# Tuning an antibody Fv against Lactobacillus homoserine dehydrogenase

Target, Lactobacillus homoserine dehydrogenase (possibly one domain): MAIKIALLGLETVGSGVLKIIKNNQKKIKQTSGEEIVIKKALVCNLKKHQNMAKEVELTTNFDDILHDAEIKIINGRFASR

Starting Fv (H: heavy, L: light, each numbered sequentially; target residues have no prefix): VH: QVQLQESGPGLVKPSETLSLTCTVSGFSDEPYADHWVRQAPGKGLEWLGVIPFGEVTFYNTPFTSRLTISVDTSKNQFSLKLSSVTAADTAVYYCARIGAKEPPHWGQGTLVTVSS VL: EIVLTQSPDFQSVTPKEKVTITCRASQSVSSYLHWYQQKPDQSPKLLIKHASTLLSGIPSRFSGSGSGTDFTLTINSLEAEDAATYYCQQTSQTPRTFGQGTKLEIK

Predicted starting complex, target first:
């Protein structure tokens, strides 16, 4: 079962995290026992990050993340569900 | 239980910056978003902006050039600065924390009057 | 931005009667529509979230319905303590917006 996470922003740091997880998924699964999937990313401007829409679901509405019970980690912090 | 309290000057001169702080006490481990809302005397509620998860700010359109919301996580506070105020900015200002599970937590509100 | 238009702006109501307040959105908000009650000199109080979910501690005489663009708050048997201003709020899009409010008074 994959651990679903959200990112807050896709600027330099956020896009870097997305790349690291995608490029290292097998290693992460082998060492942690779980896959990590970035389910959503919160952005201020959908148009600016259009190229990432195939990689991760983009939203400008933080409620899509706040109320998504599948998301267990938000920007590296555990979300109590 | 989470409690919110607004603080700051009740009187601000025109063209100056209105500055308010919301102090959050109590514990909750759920994800949340922190909001500012205002209400001019005798008028309705006006949403000003939010800083969800203490990270990314969103502002109501008329305020994008004048409004700054910021967080001081070490003090468990979030703040509002509204620059270049006029009499139209006279209002009761509320802070609110809205979480995933708990009902919204609202401060009591603080009246800010913009006057010479 | 999404404009919410409430109807009526004001209503004087006899106790025990049914009260209906409507909220119309300028575009679909799905079910991201919420109802607040505000009494004089108090903070807003959330009554109903997501169109129809009544918050714990709110009397069962309050109910909400609708989705998309047309929403209704109903008070089935008005009590004197229900005299207040009621606001709808949408959270489907940023900026979040409130309706202009509906003031209820007891006749």
């Amino acid at each position: 079962m994959a651990i679903k996470i959200a990112l807050l922003g896709l600027e330099t740091v956020g896009s870097g995290v997305l790349k690291i997880i995608k490029n290292n998924q097998k290693k992460i699964k082998q060492t942690s026992g779980e896959e990590i999937v970035i389910k959503k990313a919160l952005v201020c401007n959908l148009k600016k990050h259009q190229n990432m829409a195939k990689e991760v679901e983009l939203t400008t509405n933080f409620d899509d993340i706040l109320h998504d019970a599948e998301i267990k980690i938000i920007n590296g912090r555990f979300a109590s569900r | 239980q989470v409690q919110l309290q607004e603080s700051g000057p009740g009187l601000v001169k025109p063209s100056e910056t209105l500055s308010l702080t919301c102090t959050v006490s109590g514990f909750s481990d759920e994800p949340y978003a922190d909001h500012w809302v205002r209400q001019a005397p005798g008028k309705g509620l006006e949403w000003l902006g939010v800083i969800p998860f203490g990270e990314v700010t969103f502002y109501n359109t008329p305020f994008t050039s004048r409004l700054t919301i910021s967080v001081d996580t070490s003090k468990n506070q979030f703040s509002l600065k509204l620059s270049s105020v006029t009499a139209a900015d006279t209002a009761v200002y509320y802070c609110a924390r809205i979480g995933a599970k708990e009902p919204p937590h609202w401060g009591q509100g603080t009246l800010v009057t913009v006057s010479s | 931005e999404i404009v919410l238009t409430q109807s009526p702006d004001f209503q004087s109501v006899t106790p025990k009667e049914k009260v209906t307040i409507t909220c119309r959105a300028s575009q679909s908000v799905s079910s991201y529509l919420h109802w607040y009650q505000q009494k004089p000199d108090q903070s807003p109080k959330l009554l109903i979230k997501h169109a129809s979910t009544l918050l714990s501690g709110i009397p069962s005489r309050f109910s909400g319905s609708g989705s998309g663009t047309d929403f209704t708050l109903t008070i089935n048997s008005l009590e004197a303590e229900d005299a207040a201003t009621y606001y709808c709020q949408q959270t489907s899009q940023t900026p979040r917006t409130f309706g202009q409010g509906t003031k209820l008074e007891i006749k």

All structures and binding outcomes here were estimated by computation, and none was measured.

## CDR-H3 beside L66 and H67

The first mutant was H:I98E, at an isoleucine that only grazed L66. Following this substitution, the target was predicted to be bound better than by the starting Fv. The glutamate lay against L66 and H67 and hydrogen-bonded to H67, which may have outweighed the like charge of nearby D63. This became the current lead.

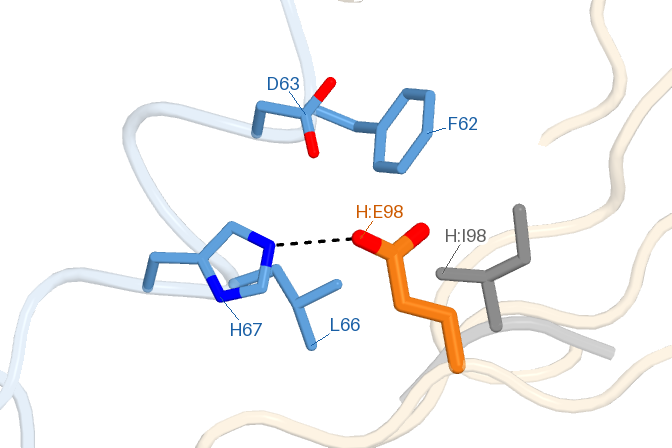
H:I98E near F62, D63, L66 and H67, with the old side chain gray, the new one orange and target residues blue. The close-ups each come from a single predicted structure, whose polar contacts are dashed; the text counts only contacts that most of the models share.

## CDR-H2 and the patch around L8 and F62

H:F53M + H:G99Y replaced a phenylalanine touching L8, I65, L66 and I74, and a glycine skirting L66 and H67. Carrying both, the binder improved in predicted binding and became the current lead. The methionine kept L8 and I74 but traded I65 and L66 for F62 and R77, while H:Y99 stayed peripheral. H:F58 gained C44 and T60, and L:T94 hydrogen-bonded to the T60 backbone. A flexible side chain may have let the Fv settle better, though this pair did not separate the two effects.

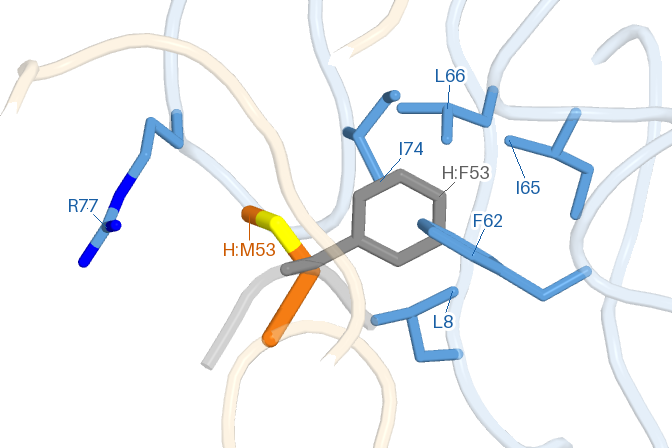
H:F53M among L8, F62, I65, L66, I74 and R77.

H:M53W + L:S92K changed that methionine and a serine making a backbone hydrogen bond with N61. As a result, much predicted affinity was lost. The N61 bond survived, but the tryptophan contacted I65 and L66 and missed R77. The pose shifted, and H:P31 left I74 and A79, suggesting that the bulky ring was hard to accommodate.

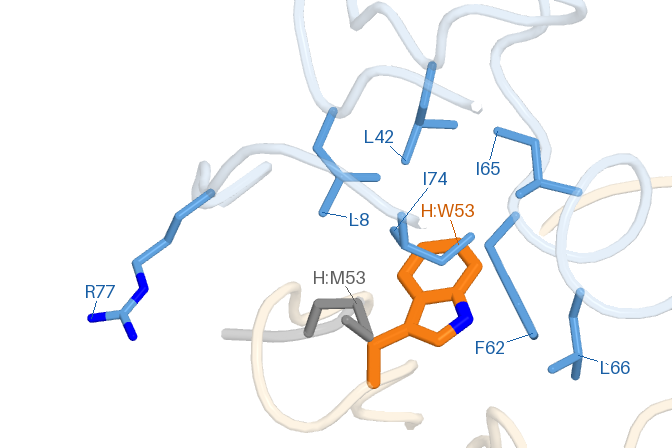
H:M53W with L8, F62, I65, L66, I74 and R77.

H:P52V + H:M53F altered a proline resting on F62, along with the neighboring methionine. With both introduced, the computed verdict was severe impairment. The valine still touched F62 and the phenylalanine resumed its original contacts, but the Fv moved and H:F58 lost C44 and T60. Either substitution could have changed how the loop sat.

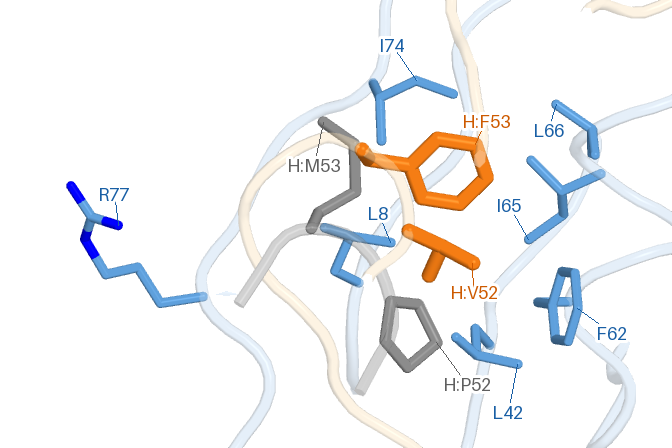
H:P52V + H:M53F beside L8, L42, F62 and I74.

H:M53F + L:S92N again replaced the methionine on L8, F62, I74 and R77, and the serine at N61. It was worth a look because it impaired predicted binding. The N61 bond persisted, as a backbone interaction can when side chains change. Both H:F58 and L:T94 lost T60, perhaps because the ring altered the seating of the Fv.

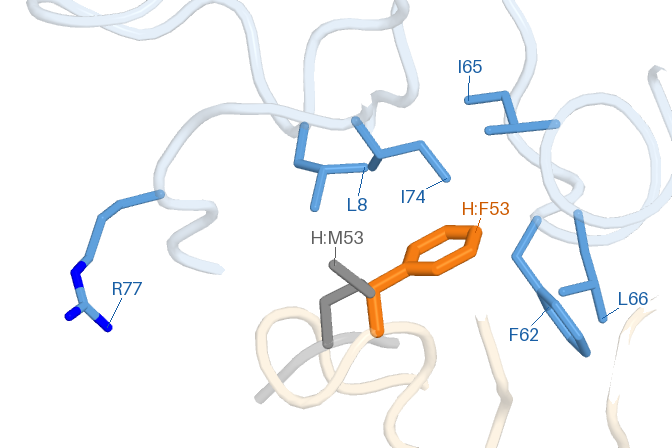
H:M53F beside L8, F62, I74 and R77.

H:M53F + H:K101Q paired the same reversion with a change to a CDR-H3 lysine that had no lasting target contact. Following these substitutions, the target was expected to be bound worse than by the current lead. The glutamine found no stable partner either, and the same T60 contacts disappeared, making the shared phenylalanine the likelier cause.

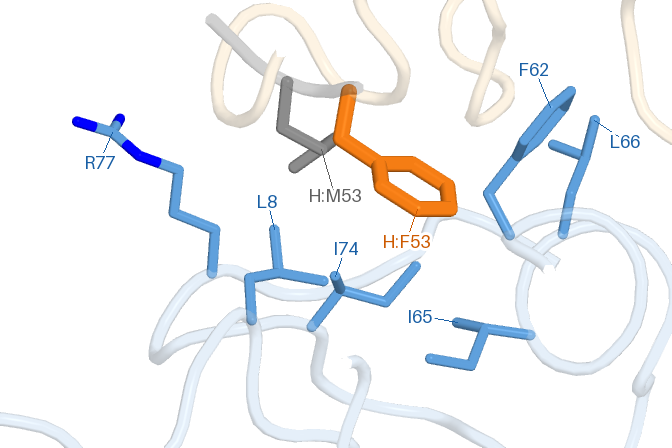
H:M53F amid L8, F62, I65, L66, I74 and R77.

H:P52L + H:E55D changed the proline on F62 and a glutamate lying against L8. Carrying this pair, the binder was greatly impaired in predicted binding. The complex could not be modelled reliably, so there were no contacts to explain why.

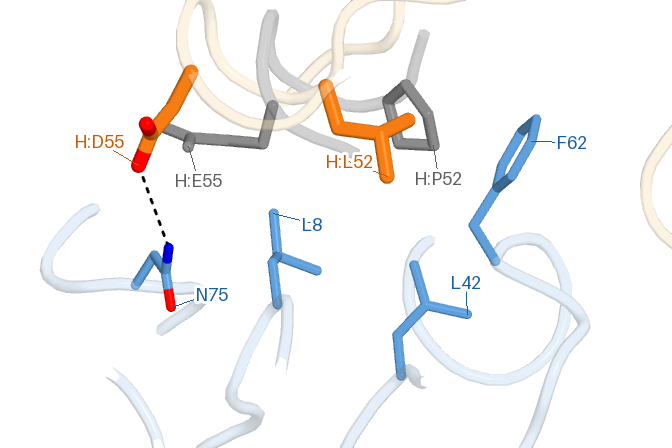
H:P52L + H:E55D with L8, L42, F62 and N75.

## CDR-H1 and the edge of CDR-H3

H:A33S + H:Y99T replaced a CDR-H1 alanine on F62 and the tyrosine brushing L66 and H67. As a result, predicted affinity was gained, and this became the current lead. The serine kept F62 and the threonine remained marginal. H:K101 now hydrogen-bonded to the R81 backbone, while H:A100 left L66. A small rearrangement of CDR-H3 may have helped, but neither substitution could be credited alone.

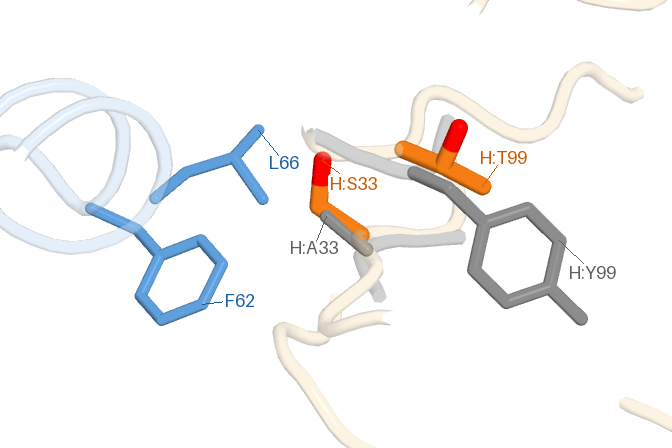
H:A33S + H:Y99T near F62 and L66.

H:E30S + H:T99L changed a glutamate that hardly reached S80 and the threonine at the fringe of L66 and H67. With these introduced, the computed verdict was essentially no change, and they were not kept. H:P31 picked up R81, but both new side chains stayed on the margin, which probably explained the tolerance.

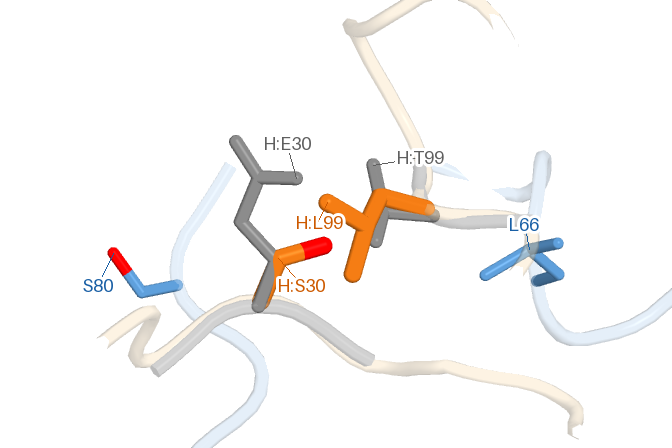
H:E30S + H:T99L near S80 and L66.

## CDR-H2 and CDR-H3, from L42 across to R81

H:M53F + H:K101D replaced the methionine, now touching L8, F62 and R77 with a backbone hydrogen bond to R77, and the lysine on R81. The pair was notable for sharply impairing predicted binding. The phenylalanine missed F62 and R77, the aspartate held no steady contact, and H:D29 lost its hydrogen bond to S80. Placing an acid near an arginine had not produced a salt bridge, possibly because aspartate was too short.

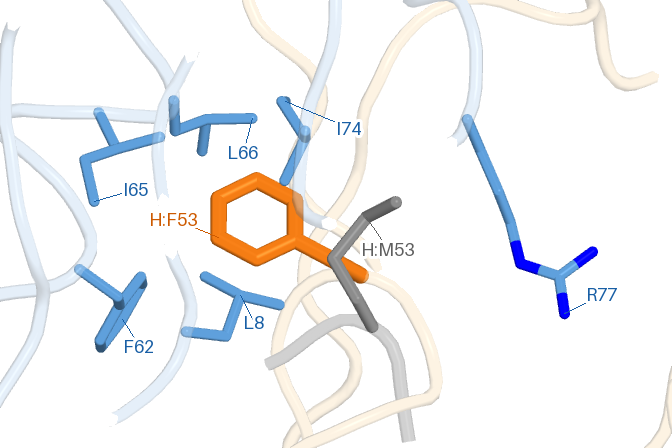
H:M53F with L8, F62, I65, L66 and R77.

H:P52V alone changed the proline, which by now contacted both L42 and F62. Following it, the target was predicted to be bound far worse. The valine kept both partners and added L8, while H:E55 exchanged L8 for a hydrogen bond to N75. These contacts did not explain the drop. Proline restricts its own backbone, so it may have been holding CDR-H2 in a favorable shape.

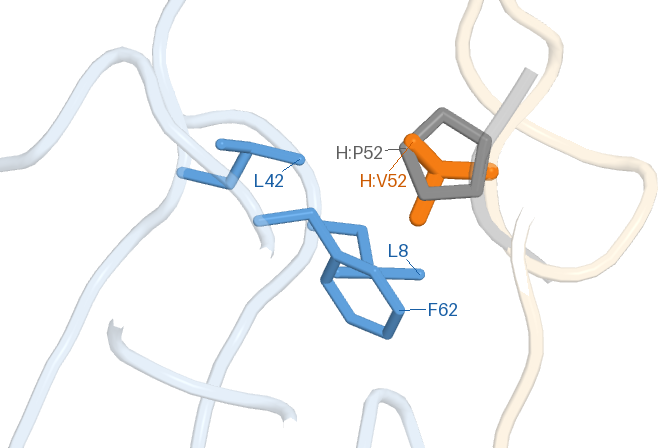
H:P52V beside L8, L42 and F62.

H:F58E replaced a CDR-H2 ring spread over L42, V43, C44 and T60. Carrying it, the binder was heavily impaired in computed binding, and no dependable pose emerged. A likely reason was the cost of putting a charge against a largely nonpolar surface while giving up the ring's packing.

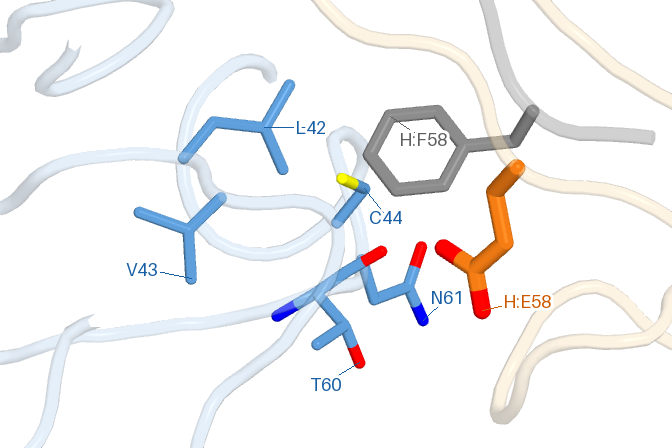
H:F58E with L42, V43, C44, T60 and N61.

H:K101Q changed the lysine that lay along R81 and hydrogen-bonded to its backbone. As a result, predicted affinity was neither appreciably gained nor lost, and the current lead stayed. Glutamine kept the packing without the hydrogen bond, suggesting that neither that bond nor the positive charge mattered much.

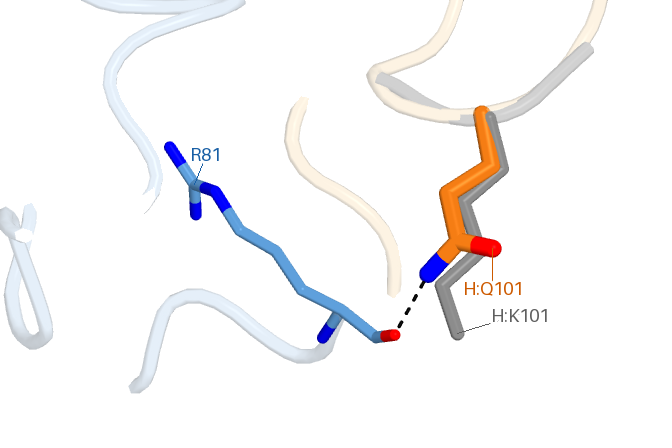
H:K101Q next to R81.

H:F58L + H:E98S replaced the ring on L42, V43, C44 and T60, and the glutamate contacting L66 and H67. With both introduced, the modelled verdict was little change, and neither was carried forward. Leucine retained all but V43, so an aliphatic side chain seemed adequate. Serine made no lasting contact, but it also removed the negative charge near D63, and H:A100 regained L66. Those changes may have offset the missing H67 bond.

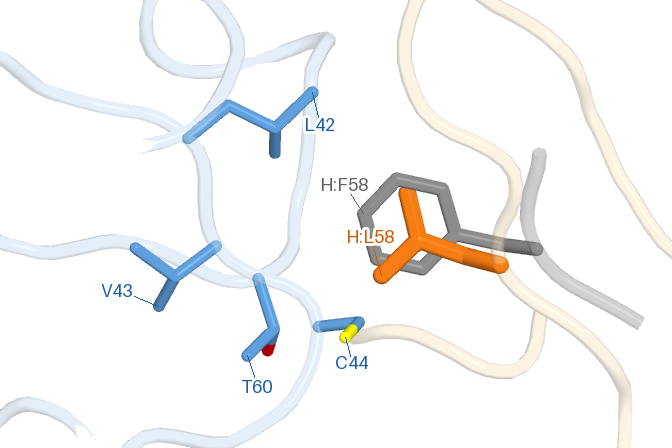
H:F58L against L42, V43, C44 and T60.

H:M53F by itself replaced the methionine on L8, F62 and R77. It deserved attention because it greatly impaired predicted binding with no second substitution involved. The ring again took I65, L66 and I74 in place of F62 and R77. Around it, H:P52 lost L42, H:V56 lost L8, and H:E55 lost a salt bridge with R77. Methionine therefore appeared to help the whole loop fit.

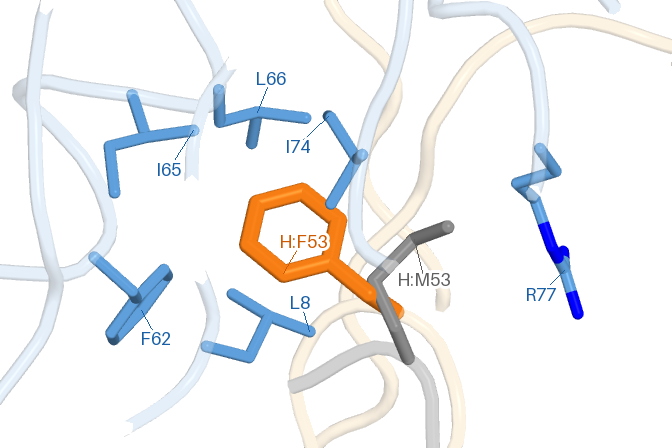
H:M53F surrounded by L8, F62, I65, L66, I74 and R77.

H:M53Y + H:E98W changed the same methionine and the glutamate bonded to H67. Following these substitutions, the target was expected to be bound far worse. Tyrosine touched L8, I74 and R77 but lacked the F62 contact and the backbone hydrogen bond, while tryptophan only skimmed L66. Either could have been responsible, although the result matched those of the other aromatic residues at H:53.

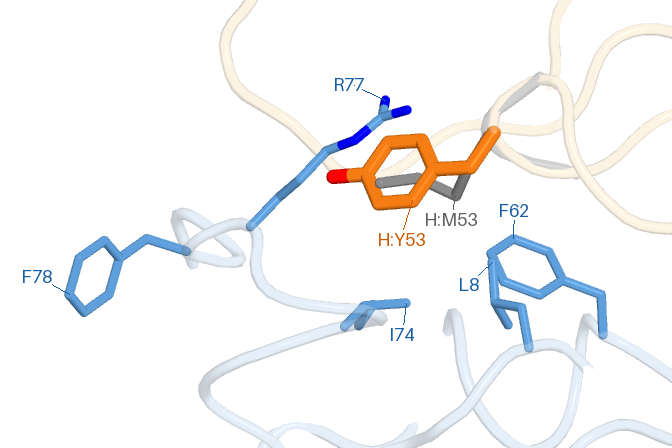
H:M53Y with L8, F62, I74, R77 and F78.

## The whole interface

The best design was the one reached with H:A33S + H:Y99T. Relative to the start it carried H:A33S + H:F53M + H:I98E + H:G99T, and it was predicted to bind far better, with moderate confidence in the modelled interface.

Final Fv: VH: QVQLQESGPGLVKPSETLSLTCTVSGFSDEPYSDHWVRQAPGKGLEWLGVIPMGEVTFYNTPFTSRLTISVDTSKNQFSLKLSSVTAADTAVYYCARETAKEPPHWGQGTLVTVSS VL: EIVLTQSPDFQSVTPKEKVTITCRASQSVSSYLHWYQQKPDQSPKLLIKHASTLLSGIPSRFSGSGSGTDFTLTINSLEAEDAATYYCQQTSQTPRTFGQGTKLEIK

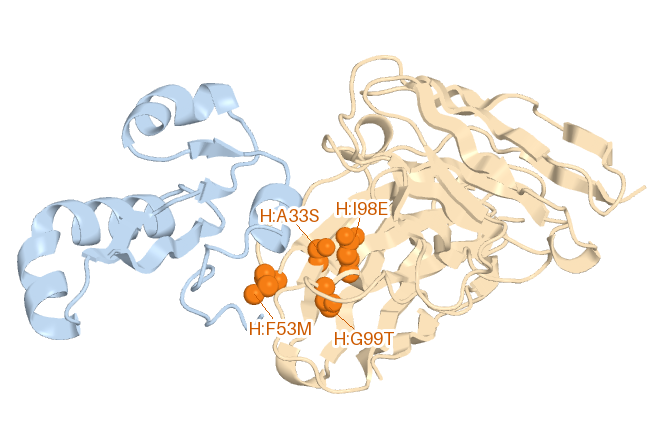
The final complex, with the target pale blue, the binder pale orange and the side chains that differ from the start as orange spheres.

The predictions favored a binder anchored by CDR-H2 on the target's hydrophobic surface. That meant proline at H:52 against L42 and F62, flexible methionine at H:53 against L8, F62 and R77, and a hydrophobic residue at H:58 over L42, C44 and T60. Phenylalanine served at H:58, and leucine was tolerated in a double mutant.

Polar contacts surrounded this core: H:D29 with S80, H:E55 with R77, L:R96 with D63, and other CDR-L3 residues with T60 and N61. Glutamate was favored over isoleucine at H:98, though its bond to H67 appeared dispensable. Small residues fitted at H:33, lysine and glutamine both suited H:101, and H:30 and H:99 seemed permissive.

The predictions argued against aromatic rings at H:53, replacing H:P52, and putting an acid at H:58. Aspartate at H:101 and tryptophan at H:98 remained suspect, but each appeared only alongside an aromatic residue at H:53.